Scientist: The target is a Caloramator protein with a 2Fe-2S iron-sulfur cluster binding domain: MKIHVRVNEKDREMEIQGSETVYDILKSLNITSVRKSCDTGVCGLCTVLLNGKPIPSCSYLAAKADGCSITTIEGIEEEAERFGKLMNEEGAVQCAYCSPSFVLAVVSMKDNLKSFDDESINRYLAGNLCRCSGYQVHLRAIKRYLGVIE

The starting design is a 91-residue minibinder: GGLSFEELFEEFKEAAKEFLEDNGFSEETAEEIIEKLEELYEEFEDGDENWWWAAFEISEDVHGTLILDKDDPDIYLAVRKDGKLFAVIAN

Computed backbone of the complex, before any changes:
């Protein structure tokens, strides 16, 4: 079957098999930043944005992404650099497997989160990402990125 | 006019249970998945997000992902059993 997707603002047309996932098509496009350590969705390392919203790419059918926009870390380099600088300033440490997924989730908060209090941020991260290092140590960097503190 | 998101979720649970049983899941496993979806839905309703997802595990060989989107609206369930992916989508 043929699908049309926009990946990091670049239009793609491709033939897919019925059971292929968003993860599978991103690998076929040589997008190597998207990782997984499990096939179950529990690790969160495969998170990308679909129409600006975080999804587990390894569990999301490629056919359902037809007509959608997919964003990986390569598509948000400026935002990733801004957030990365704030993370470094706050002395936050992050697992290497979580970095691209975590950054994508944080960047997506501007459009998807209605309240930027601690509880809302933590709930958003808990539902959308792997929990290998906890998010409390990153909270100041996130709030600075979102503009809710200086 | 149409269904509330809660009504959509209730209809989705019925369709998902039927789909899973039609695709080789035992009635017991399908019910365990539905019960997990109910738990996750309650967590979602306790917050104010319009978009949310969570992964869950029933057993070593059965894992799933639930995605809830009030804006579309849409509900998406993917369950992996013995490495094979089964997906259920609401309207």
């Amino acid at each position: 079957m043929k699908i049309h997707v926009r990946v990091n603002e670049k239009d793609r047309e491709m033939e897919i098999q019925g059971s292929e996932t968003v993860y599978d098509i991103l690998k076929s496009l040589n997008i190597t930043s998207v990782r997984k350590s499990c096939d179950t969705g529990v690790c969160g390392l495969c998170t990308v944005l679909l129409n600006g919203k975080p999804i587990p790419s390894c569990s999301y059918l490629a056919a359902k992404a037809d007509g959608c926009s997919i964003t990986t870390i390569e598509g948000i380099e400026e935002e990733a650099e801004r957030f990365g600088k704030l993370m470094n300033e706050e002395g936050a440490v992050q697992c290497a497997y979580c970095s691209p997924s975590f950054v994508l989730a944080v960047v997506s908060m501007k459009d998807n989160l209605k309240s930027f209090d601690d509880e809302s941020i933590n709930r958003y991260l808990a539902g959308n990402l792997c929990r290998c290092s906890g998010y409390q140590v990153h909270l100041r960097a996130i709030k600075r990125y979102l503009g809710v503190i200086e | 006019g149409g269904l509330s998101f809660e009504e959509l979720f209730e209809e989705f649970k019925e369709a998902a249970k039927e789909f899973l049983e039609d695709n080789g899941f035992s009635e017991e496993t399908a019910e365990e998945i539905i019960e997990k979806l109910e738990e996750l839905y309650e967590e979602f309703e306790d917050g104010d997000e319009n978009w949310w997802w969570a992964a869950f595990e029933i057993s070593e060989d059965v894992h799933g992902t639930l995605i809830l989107d009030k804006d579309d609206p849409d509900i998406y369930l993917a369950v992996r059993k013995d490495g094979k992916l089964f997906a259920v989508i609401a309207n």

How does it sit?

Colleague: Its four strands lie against the target's K53 to K64 stretch and the loops around V42 and G127, with acidic residues meeting target K53, K64 and R123. Every structure and outcome here is a computed prediction, with no experiment behind it.

Scientist: What about the candidate D48F/R80Q? The binder's loop residue D48 hydrogen-bonds to target S115, and its R80 to the backbone of target D39 and C58.

Colleague: It scores below the start, which stays our reference. F48 rests against target R123, which loses its salt bridge to binder E49, while Q80 only grazes target D39. Either loss of polar contacts could be responsible.

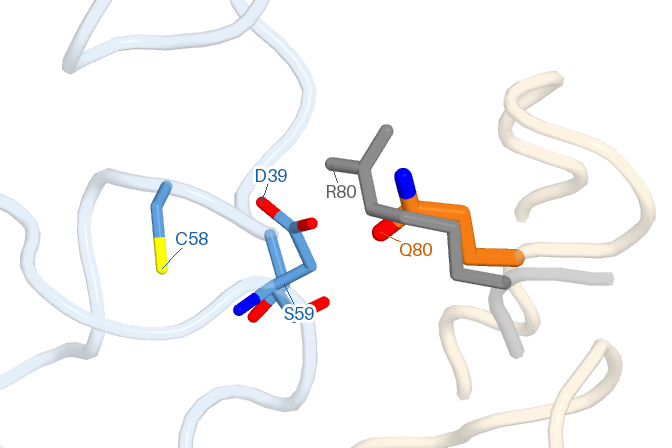
R80Q near target D39, C58 and S59, with the old side chain gray, the new one orange and target residues blue. Each close-up shows one of several predicted models, with close polar atoms joined by dashes; the text goes by what most predictions agree on, which may be fewer bonds.

Scientist: And D74P/Y76W, in the third strand? D74 pairs with target K64; Y76 lies against target Y60 and K64 and hydrogen-bonds to the backbone of S59 and L61.

Colleague: Predicted affinity falls sharply, and no reliable placement emerges. Proline removes a charge and may distort the strand, while tryptophan lacks tyrosine's hydroxyl, but their effects can't be separated.

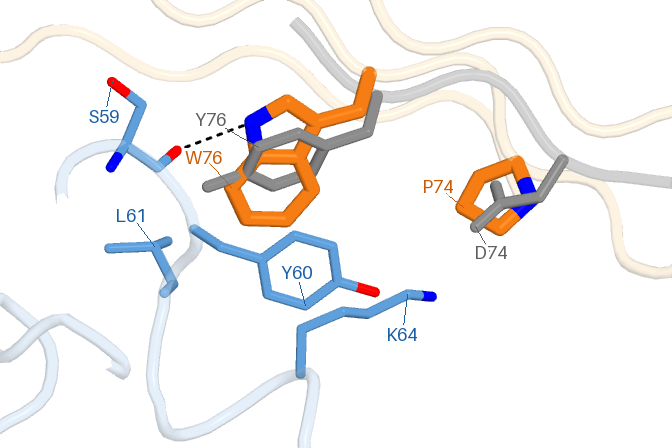
Y76W and D74P with target S59, Y60, L61 and K64.

Scientist: What does W51Y do? This first-strand tryptophan covers target K53, P54 and I55, and hydrogen-bonds to P54's backbone.

Colleague: The modelled interaction gets stronger, making this the reference. Y51 keeps those contacts except I55, and binder D69 now nestles against target K53. The smaller ring may simply fit better.

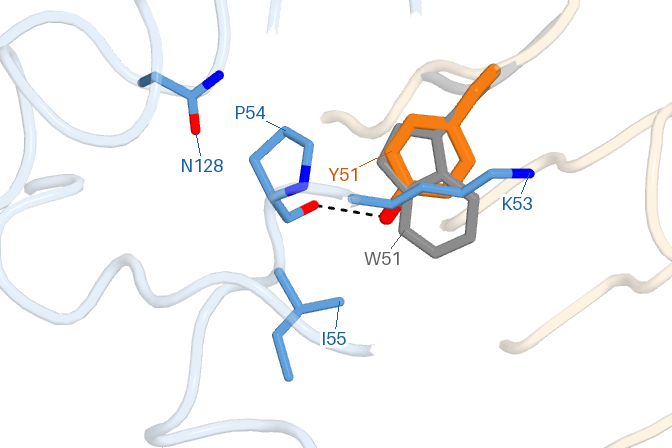
W51Y beside target K53, P54, I55 and N128.

Scientist: How about A55L/D69W? Binder A55 touches target V42, and D69, in the second strand, forms a salt bridge with target K53.

Colleague: That is predicted to diminish binding. L55 adds target P56 and N128, and W69 lies against K53 and Y60. However, both D69 and neighbouring D71 lose their bridges to K53, which may outweigh the extra packing.

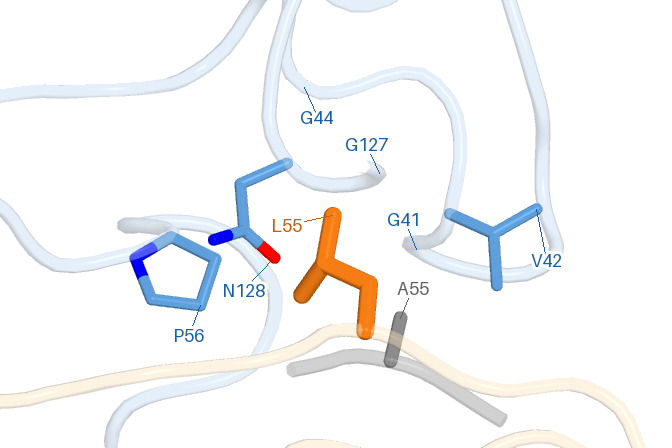
A55L among target G41, V42, G44, P56, G127 and N128.

Scientist: Take G47E/Y51W. G47, in the binder's second helix, skims target R123, while Y51 sits on target K53 and P54.

Colleague: It scores below the reference. E47 gains a salt bridge with R123, but W51 misses the hydrogen bond to P54, and binder W52 loses one to R123's backbone. The earlier comparison makes the returning tryptophan a suspect.

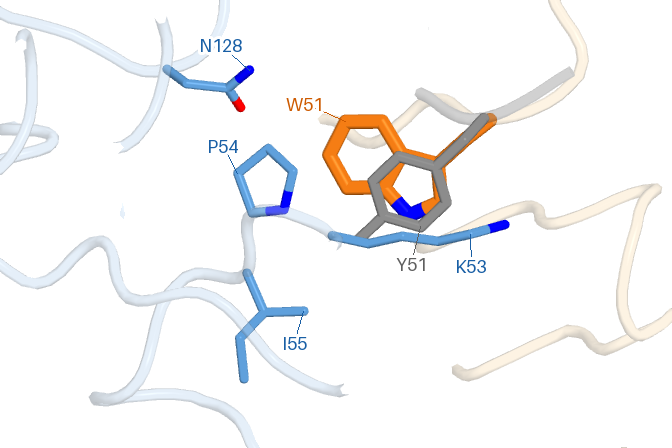
Y51W with target K53, P54, I55 and N128.

Scientist: And D69V alone, replacing that aspartate paired with target K53?

Colleague: The modelled interaction gets much weaker. Valine hardly reaches the lysine, and D71's bridge disappears too. As with W69, this suggests K53 needs an acidic partner here.

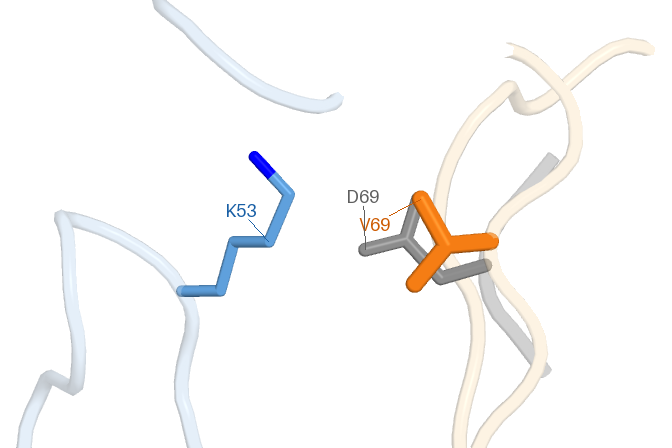
D69V opposite target K53.

Scientist: What happens with E49I/A55P? Loop residue E49 touches target L113 and bridges to R123; A55 meets target V42.

Colleague: Predicted affinity rises, and both changes enter the reference. I49 only brushes L113 and R123, while P55 touches target V42, A126 and G127. Binder D48 also gains a bridge to target K114. Proline may suit this shallow surface, though neither change can claim the credit alone.

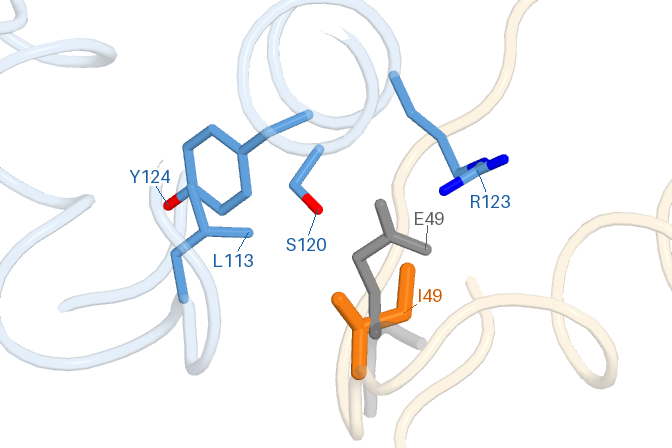
E49I near target L113, S120, R123 and Y124.

Scientist: Consider G47M/T65V. G47 is scarcely in contact with target R123, and second-strand T65 rests on target P56.

Colleague: This scores above the reference and replaces it. M47 lies along R123, V65 stays on P56, and binder I49 reaches target N112. Methionine can cover arginine's hydrocarbon stem, and valine offers proline a fully nonpolar neighbour; either could help.

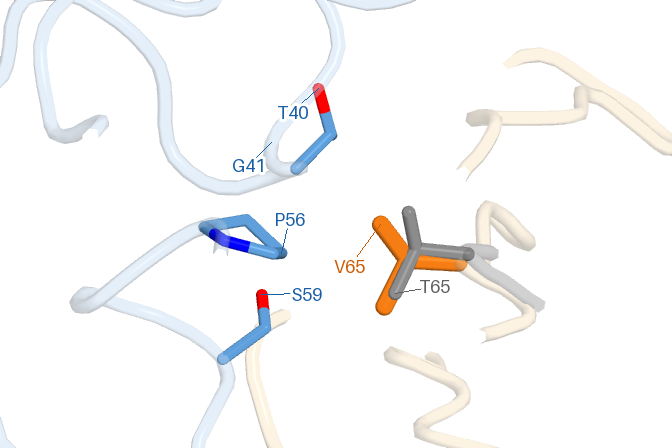
T65V with target T40, G41, P56 and S59.

Scientist: What if M47E replaces that methionine against target R123?

Colleague: Predicted affinity falls. E47 still touches R123, but forms no salt bridge and sits near target E119. Repulsion may contribute, as may binder I49 losing target N112 and Y124.

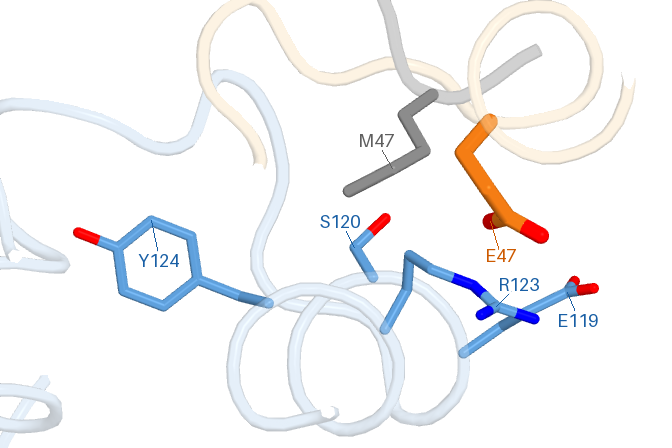
M47E beside target E119, S120, R123 and Y124.

Scientist: And D46S? That helix aspartate makes only glancing contact with target R123.

Colleague: It scores about level, so the reference keeps D46. Serine hydrogen-bonds to R123 while binder I49 loses target N112, perhaps an even trade.

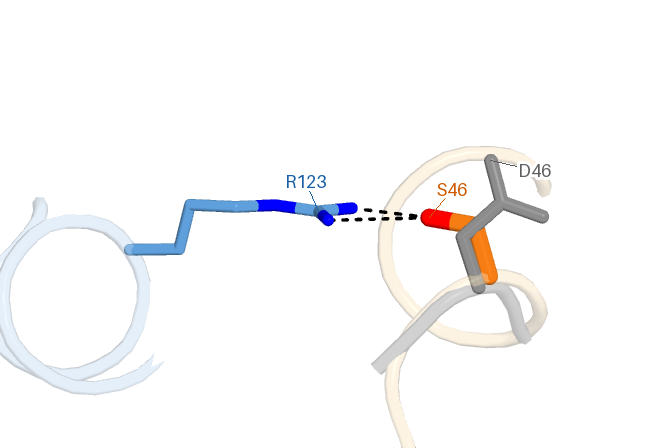
D46S next to target R123.

Scientist: How does G64R/A87V fare? Second-strand G64 has no consistent target contact, and fourth-strand A87 touches target L61.

Colleague: It scores far below the reference, and the complex has no dependable arrangement. Contacts can't explain this; replacing glycine might strain the binder's fold, or valine might crowd L61.

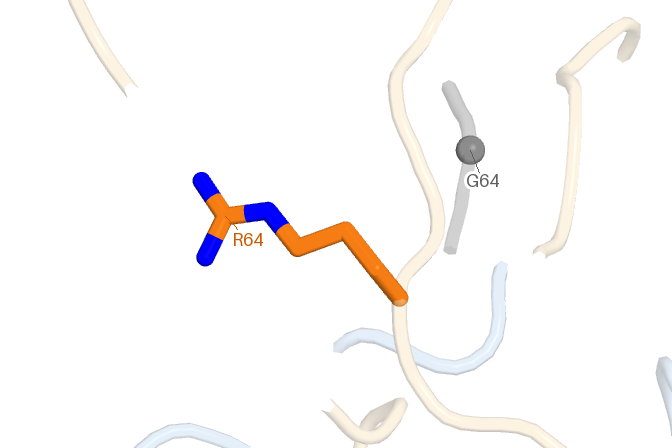
G64R laid onto the earlier design's pose, with no target residue close enough to draw.

Scientist: What of D48L/I49L? In this loop, D48 bridges to target K114, and I49 contacts target N112, L113 and Y124.

Colleague: It is predicted to diminish binding greatly. L48 cannot pair with K114, and L49 keeps L113 and Y124 but misses N112. The lost charge, the altered branching or both could matter.

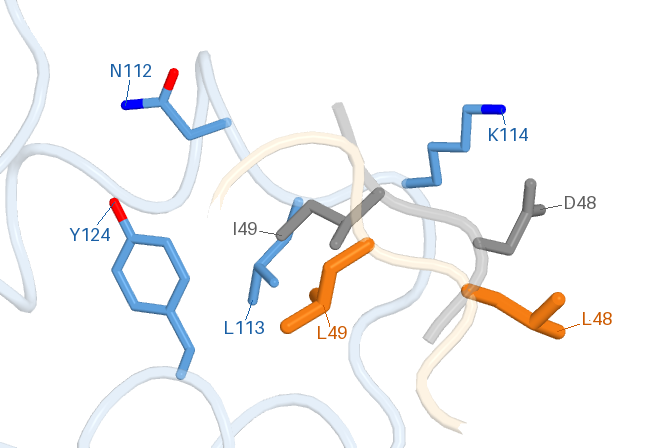
I49L and D48L with target N112, L113, K114 and Y124.

Scientist: Suppose we take Y51W/P55A. Y51 covers target K53 and P54, and P55 touches target V42 and G127.

Colleague: The modelled interaction weakens greatly. W51 adds target I55, while A55 keeps V42 but trades G127 for G41. Both restore starting residues, and the drop is consistent with tyrosine and proline fitting better.

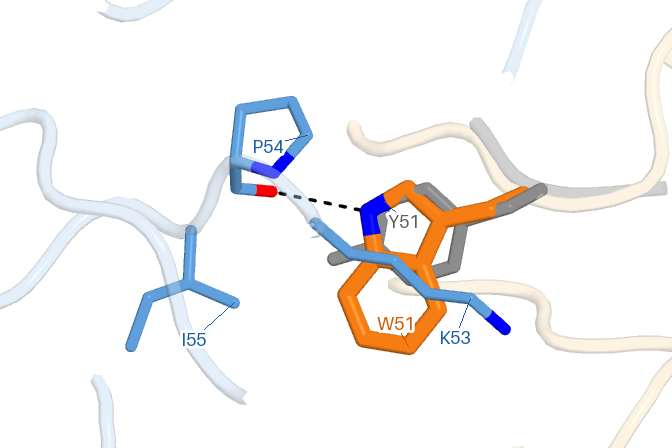
Y51W against target K53, P54 and I55.

Scientist: And Y51K/V65L? Besides its packing, Y51 hydrogen-bonds to target P54's backbone; V65 sits on target P56.

Colleague: Predicted affinity falls steeply. K51 keeps the hydrogen bond but loses the packing against P54, and puts a positive charge by target K53. L65 still touches P56. Losing the ring is a plausible cause, though leucine's bulk may contribute.

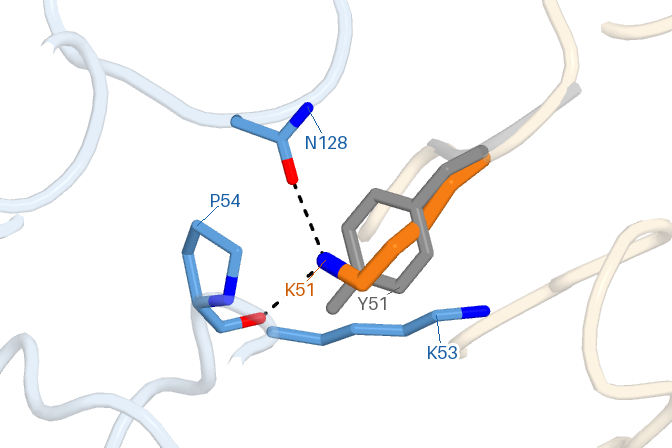
Y51K near target K53, P54 and N128, with the old binder laid onto the new pose.

Scientist: What does A87H do, where alanine meets target L61?

Colleague: Predicted affinity is essentially unchanged, and A87 stays. Histidine also touches L61, so there seems to be room, which argues against size alone being a problem for V87.

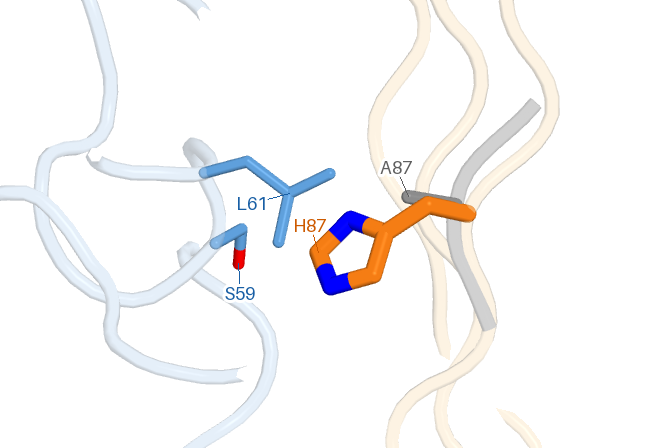
A87H beside target S59 and L61.

Scientist: How about Y51W/L66F? Y51 lies on target K53 and P54, while second-strand L66 has no lasting target contact.

Colleague: It scores below the reference. W51 again adds target I55, and F66 stays off the interface. This fits the preference for tyrosine, although F66 could act through the fold.

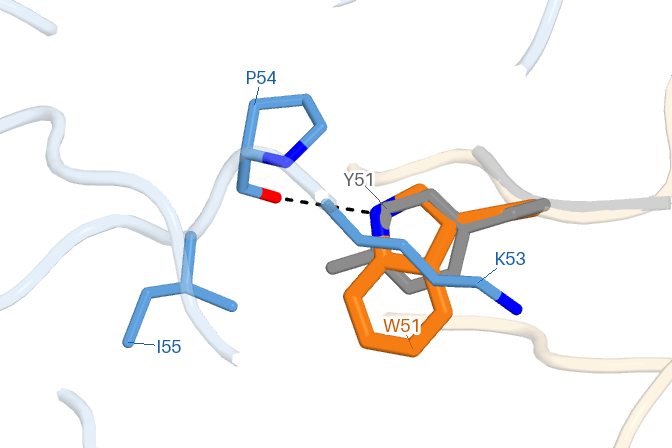
Y51W alongside target K53, P54 and I55.

Scientist: Which design comes out best overall?

Colleague: The one carrying G47M/E49I/W51Y/A55P/T65V, which scores far above the start and has a confidently predicted interface: GGLSFEELFEEFKEAAKEFLEDNGFSEETAEEIIEKLEELYEEFEDMDINYWWAPFEISEDVHGVLILDKDDPDIYLAVRKDGKLFAVIAN

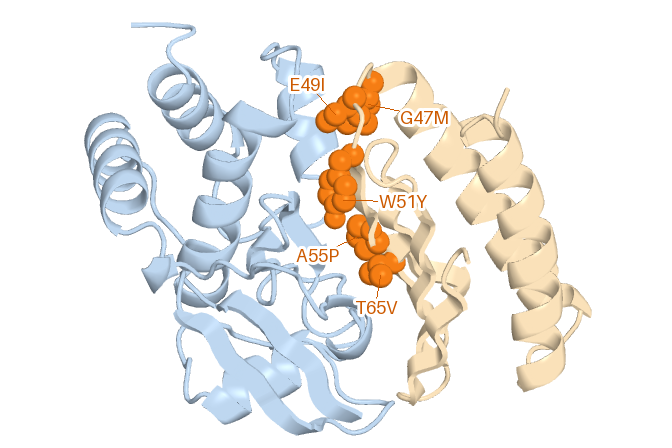
The final complex, target pale blue and binder pale orange, with side chains that differ from the start as orange spheres.

Scientist: So what does this target want from a binder?

Colleague: The predictions favor a snug nonpolar centre with acids at its edges. The clearest preferences are binder Y51 over tryptophan against target K53 and P54, D69 paired with K53, and M47 over glutamate along R123. Support for binder I49 by target L113 and Y124, P55 by V42 and G127, and V65 on P56 comes from paired changes.

They also favor keeping binder D48 and D74 opposite target K114 and K64, and Y76 and R80 bonded to the target backbone, though none is changed alone. Binder positions 46 and 87 tolerate serine and histidine. They disfavor trading the lysine-facing aspartates for nonpolar residues, placing an acid near target E119, and combining G64R with A87V.